# Substitutions in an antibody Fv directed at MecI

The target is the methicillin resistance regulatory protein MecI from Bacteroidota. The site spans helices, strands and loops, combining charged side chains with a nonpolar patch.

Target sequence: METLTKTEEKVMHILWHLKKGFVKDVLERMGEPQPPYNTISSLIRLLEKKGFVGHTAYGKTHEYHPLISKAAYRKFVFKNYLASYFEGSPEKVVSFMVKEQELSPEEIRKMLELLEKNDSAN

Starting Fv: VH: QVQLVQSGAEVKKPGSSVKVSCKASGYDLDFYGIEWVRQAPGQGLEWMGIIYPGADEIDYNQRFKGRVTITADESTSTAYMELSSLRSEDTAVYYCARGLAKGLGALDLWGQGTLVTVSS VL: DIVMTQTPLSLSVTPGQPASISCRSSQSLVYEKDDIYLHWYLQKPGQSPQLLIYEGSNRFSGVPDRFSGSGSGTDFTLKISRVEAEDVGVYYCMQGLSKPYTFGQGTKLEIK

Binder residues carry H: (heavy chain) or L: (light chain), target residues have no prefix, and numbering is sequential along each chain. All structures and binding effects here are computed, and none is an experimental measurement. Each variant is compared with the parent sequence, the best design up to that point.

## 1. L:p.Gly96Arg

L:Gly96, in CDR-L3, only grazes His55. Set against the parent sequence, the arginine variant is predicted to bind tighter, and it is carried forward.

Arginine also only grazes His55, so local contacts do not explain the gain. Elsewhere, H:Gly103 gains a backbone hydrogen bond with Lys49, while H:Glu57 loses its hydrogen bond to His65.

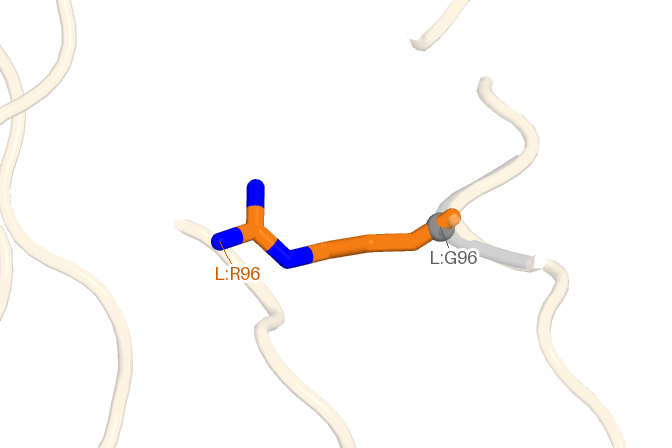
L:p.Gly96Arg is shown with the old side chain gray and the new one orange; target residues, blue in close-ups, are too distant to appear here. In every panel, a dashed line is a polar contact in that particular model; the text counts only contacts that most of the models share.

## 2. L:p.Tyr31Glu

L:Tyr31, in CDR-L1, rests against Arg45, Thr61 and His62 and hydrogen-bonds to the His62 backbone. The variant's predicted affinity decreases sharply, and the parent sequence stands.

The variant cannot be placed reliably on the target. Glutamate probably cannot replace the ring's packing and the hydroxyl's hydrogen bond, even with Arg45 nearby.

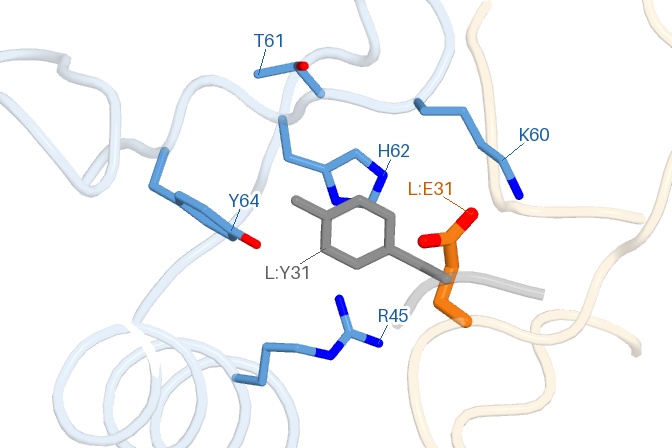
L:p.Tyr31Glu is shown with Arg45, Thr61 and His62.

## 3. H:p.Asp30Glu, H:p.Glu57Tyr and L:p.Asp34Glu

H:Asp30 (CDR-H1) brushes Leu67 and Ala72, H:Glu57 (CDR-H2) brushes His65, and L:Asp34 (CDR-L1) forms a salt bridge with Arg45. Where these substitutions are made, modelled affinity climbs, and all three are kept.

H:Glu30 lies against Ala72 and pairs with Lys75, H:Tyr57 packs against His65, and L:Glu34 retains the Arg45 bridge. The added charge pairing and aromatic packing may both help, but their effects are not separated.

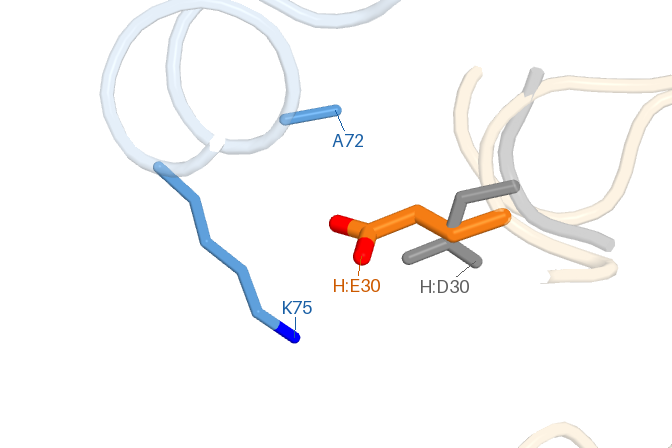
H:p.Asp30Glu is shown with Ala72 and Lys75.

## 4. H:p.Glu30Gln and H:p.Tyr57Asn

These substitutions put neutral amides in place of H:Glu30, which contacts Ala72 and Lys75, and H:Tyr57, which rests on His65. Together they hurt predicted binding and are not kept.

Both new side chains scarcely reach those partners. Loss of the salt bridge, the ring packing or both is the likely cost.

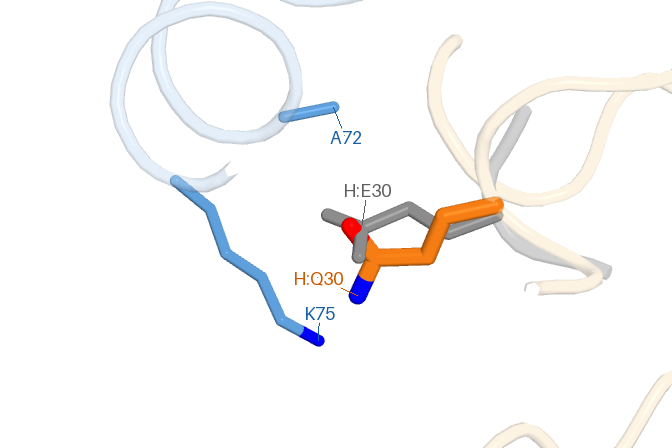
H:p.Glu30Gln is shown with Ala72 and Lys75.

## 5. H:p.Glu30Asp and H:p.Ala101Gln

This variant shortens H:Glu30, the partner of Ala72 and Lys75, and lengthens H:Ala101 (CDR-H3), whose backbone hydrogen-bonds with that of Gly51. The computed outcome for binding is an improvement, and the variant becomes the parent sequence.

H:Asp30 keeps the Lys75 bridge without the Ala72 packing, and L:Tyr31 leaves Thr61. H:Gln101 preserves the Gly51 bond, packs against Met1 and hydrogen-bonds to its backbone. Reaching Met1 plausibly helps, although neither substitution is tested alone.

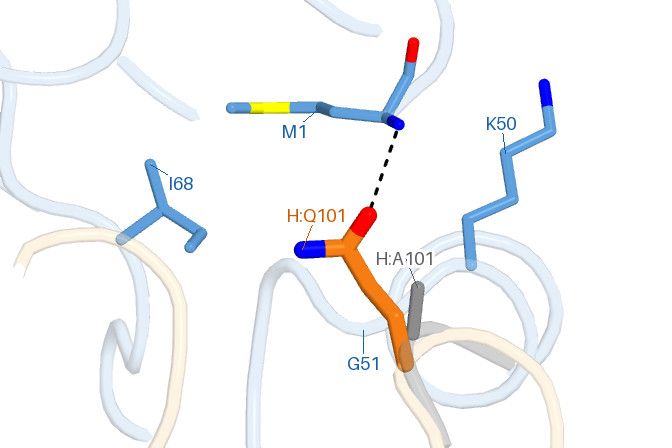
H:p.Ala101Gln is shown with Met1, Lys50, Gly51 and Ile68.

## 6. H:p.Lys102Glu and L:p.Ser98Gln

H:Lys102 (CDR-H3) lies against Glu2 and Lys50, forming a salt bridge with Glu2, while L:Ser98 (CDR-L3) skims Ala57. Versus the parent sequence, the variant is predicted to bind far worse and is dropped.

H:Glu102 puts a negative charge beside Glu2, whereas L:Gln98 remains marginal. Attraction turning to repulsion is a likely contributor.

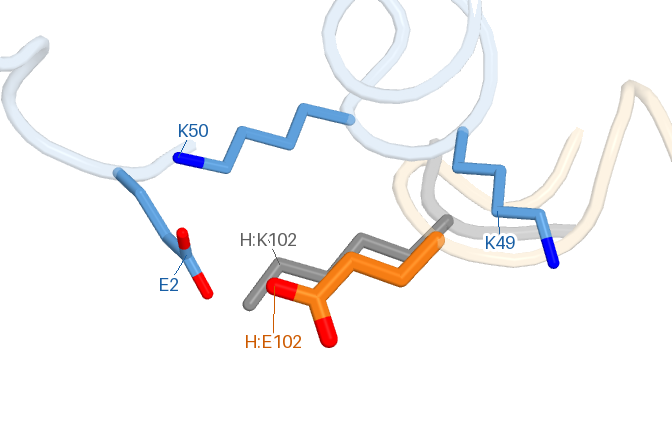
H:p.Lys102Glu is shown with Glu2, Lys49 and Lys50.

## 7. H:p.Tyr52Leu and H:p.Ala55Met

H:Tyr52 and H:Ala55, in CDR-H2, both sit against Leu67. The variant is expected to bind much more weakly than the parent sequence, which is retained.

Both replacements still touch Leu67, and H:Met55 extends to Pro66, Ile68 and Ser69. However, H:Phe31 loses its packing with Ile68, as does H:Tyr57 with His65. Added bulk or the missing ring may unsettle the neighbouring fit.

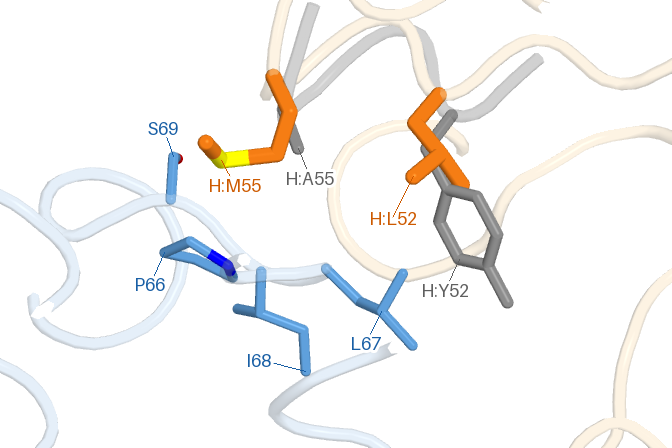
H:p.Ala55Met and H:p.Tyr52Leu are shown with Pro66, Leu67, Ile68 and Ser69.

## 8. H:p.Ala55Tyr and L:p.Tyr31Asn

H:Ala55 touches Leu67, and L:Tyr31 engages Arg45 and His62. The variant's computed affinity decreases greatly, so neither substitution is kept.

No dependable bound arrangement emerges. Crowding near Leu67 and loss of the light-chain ring are both possible causes.

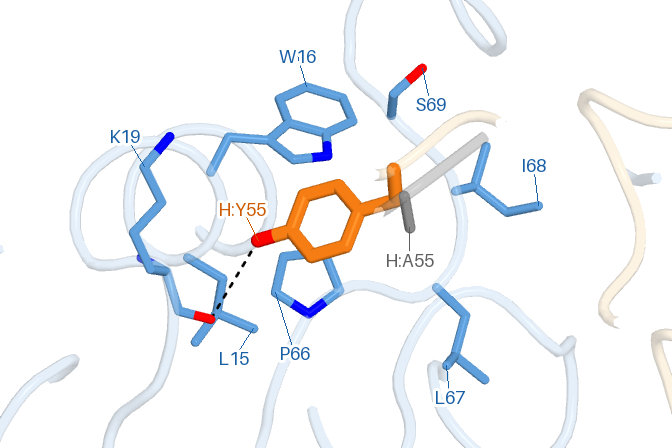
H:p.Ala55Tyr is shown with target residues including Trp16, Pro66, Leu67 and Ile68.

## 9. H:p.Leu104Val

H:Leu104, in CDR-H3, packs against Glu48 and Lys49. With valine in its place, predicted affinity slips, and leucine stays.

Valine touches the same residues, but H:Lys102 loses its packing with Glu2 and Lys50, while L:Tyr31 regains Thr61. The shorter, β-branched side chain may alter how CDR-H3 sits.

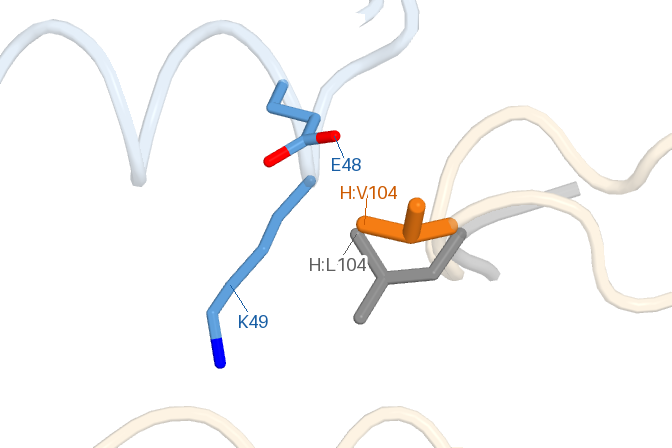
H:p.Leu104Val is shown with Glu48 and Lys49.

## 10. L:p.Tyr31Glu, L:p.Tyr37Leu and L:p.Leu97Ser

L:Tyr31 contacts Arg45 and His62. L:Tyr37 (CDR-L1) hydrogen-bonds to Glu48 and rests against it, His55 and His62, while the L:Leu97 backbone (CDR-L3) hydrogen-bonds to His55. Replacing all three severely hurts modelled binding, and the parent sequence stands.

The variant's position on the target is uncertain. L:p.Tyr31Glu alone has a large predicted cost in variant 2, so the other substitutions cannot be judged.

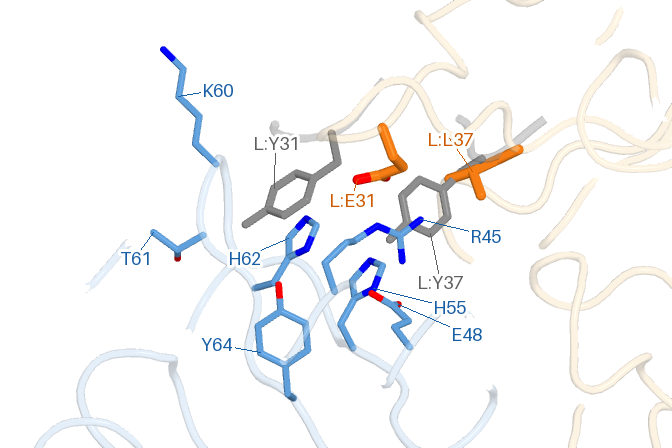
L:p.Tyr31Glu and L:p.Tyr37Leu are shown with Arg45, Glu48, His55 and His62.

## 11. H:p.Gln101Phe and L:p.Glu34Gly

The changes fall on H:Gln101, which hydrogen-bonds with Met1 and Gly51, and L:Glu34, which pairs with Arg45. The predicted outcome for binding is a decline, and the variant is set aside.

H:Phe101 packs against Met1 and Gly51 without either hydrogen bond, and H:Lys102 loses packing with Glu2. L:Gly34 makes no lasting contact, though L:Glu32 now bridges to Arg45. This compensation apparently falls short of the lost polar interactions.

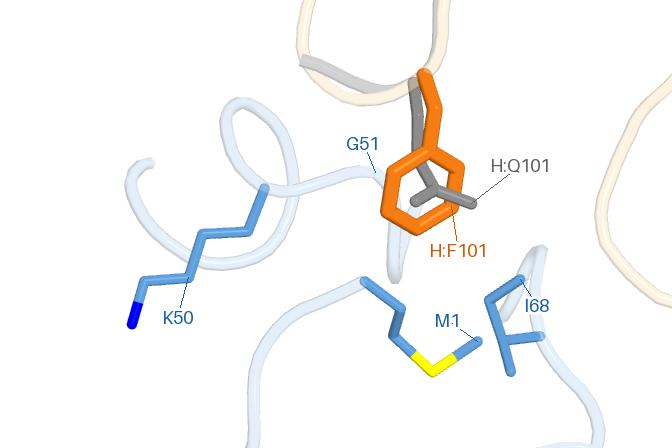
H:p.Gln101Phe is shown with Met1, Lys50, Gly51 and Ile68.

## 12. H:p.Asp30Leu, L:p.Tyr31Arg and L:p.Arg96Tyr

H:Asp30 pairs with Lys75, L:Tyr31 engages Arg45 and His62, and L:Arg96 grazes His55. Versus the parent sequence, this variant is computed to bind far worse and is not carried forward.

H:Leu30 forfeits the salt bridge. L:Arg31 packs and hydrogen-bonds with His62 but leaves Arg45, and L:Tyr96 stays peripheral. H:Lys102 also disengages from Glu2, so several losses probably combine.

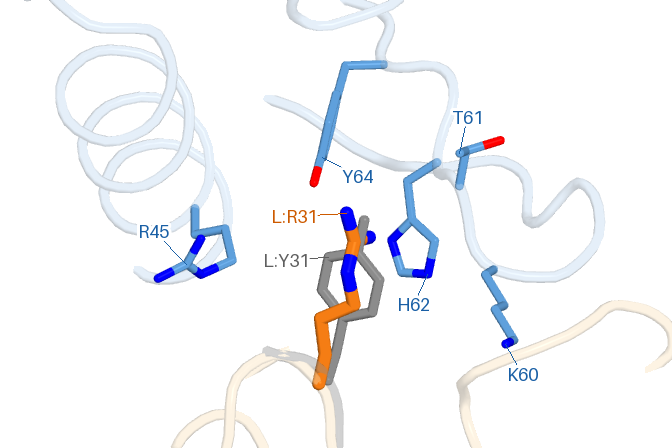
L:p.Tyr31Arg is shown with Arg45, Thr61 and His62.

## 13. L:p.Glu55Lys

L:Glu55, in CDR-L2, forms a salt bridge with Lys49. The lysine variant is predicted to bind much more weakly than the parent sequence, so glutamate remains.

L:Lys55 finds no stable partner, and the hydrogen bonds from H:Gln101 to Gly51 and L:Tyr31 to His62 disappear. L:Glu34 and L:Asp35 gain contacts with Lys49, and L:Lys99 with Thr56, but these seem unable to offset reversing the charge near Lys49.

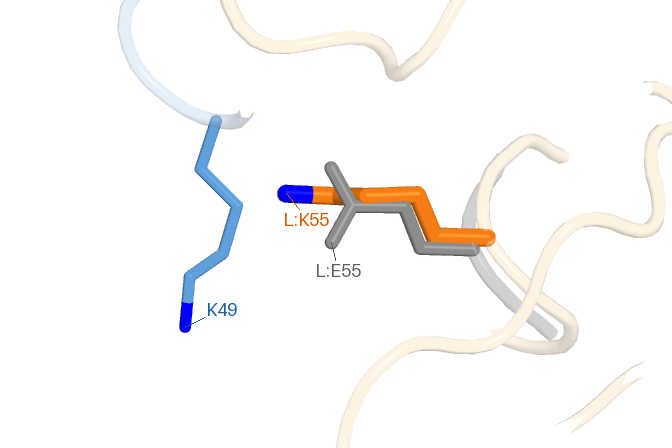
L:p.Glu55Lys is shown with Lys49.

## 14. H:p.Gln101Leu and L:p.Arg96Gly

H:Gln101 engages Met1 and Gly51, while L:Arg96 hardly meets His55. The variant's expected affinity decreases steeply, and the parent sequence is retained.

H:Leu101 keeps the Gly51 backbone bond but loses Met1, and L:Gly96 remains marginal. The result fits roles for both the glutamine amide and the arginine favored in variant 1, without apportioning them.

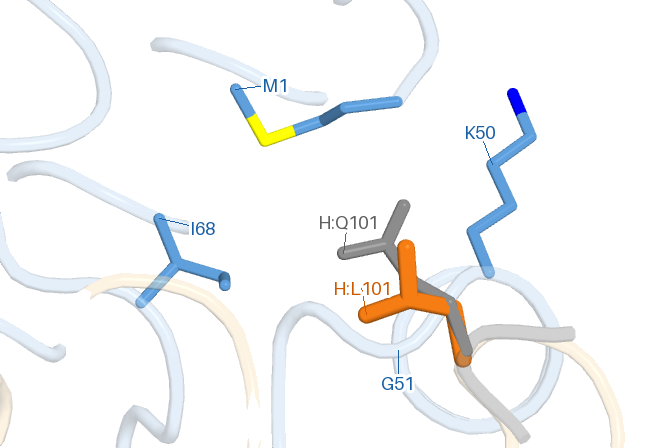
H:p.Gln101Leu is shown with Met1, Lys50, Gly51 and Ile68.

## Overall best design and target preferences

Variant 5 ranks highest, differing from the start by H:p.Glu57Tyr, H:p.Ala101Gln, L:p.Asp34Glu and L:p.Gly96Arg. Its predicted binding is far better than that of the starting Fv, with moderate confidence in the modelled interface.

Final Fv: VH: QVQLVQSGAEVKKPGSSVKVSCKASGYDLDFYGIEWVRQAPGQGLEWMGIIYPGADYIDYNQRFKGRVTITADESTSTAYMELSSLRSEDTAVYYCARGLQKGLGALDLWGQGTLVTVSS VL: DIVMTQTPLSLSVTPGQPASISCRSSQSLVYEKEDIYLHWYLQKPGQSPQLLIYEGSNRFSGVPDRFSGSGSGTDFTLKISRVEAEDVGVYYCMQRLSKPYTFGQGTKLEIK

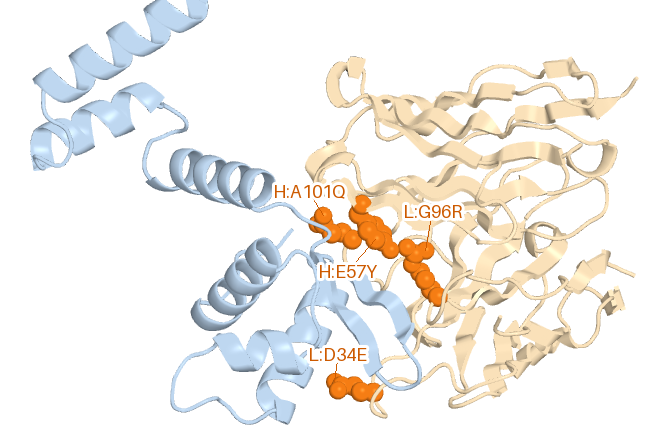
The final complex is shown with MecI pale blue, the Fv pale orange and side chains that differ from the start as orange spheres.

The predictions favor charge complementarity. Acidic L:Glu34, L:Asp35 and L:Glu55 face the Arg45–Lys49 patch, H:Asp28 and H:Asp30 pair with Lys75, and basic H:Lys102 pairs with Glu2.

They also favor aromatic packing, most clearly L:Tyr31 against Arg45 and His62. L:Tyr37 meets Glu48 and His55, H:Tyr52 meets Leu67, H:Tyr57 meets His65, and H:Phe31 covers the patch around Ile68, although none of these is varied alone. The preferred design further has a small residue at H:55, a hydrogen-bonding glutamine at H:101, leucine rather than valine at H:104, and arginine at L:96, whose benefit remains unexplained.

The predictions argue against reversing the charge at L:55 or replacing L:Tyr31 with a nonaromatic polar residue. On evidence from combined substitutions only, they also disfavor an acid at H:102, a neutral residue at H:30, bulk at H:55 and large nonpolar side chains at H:101.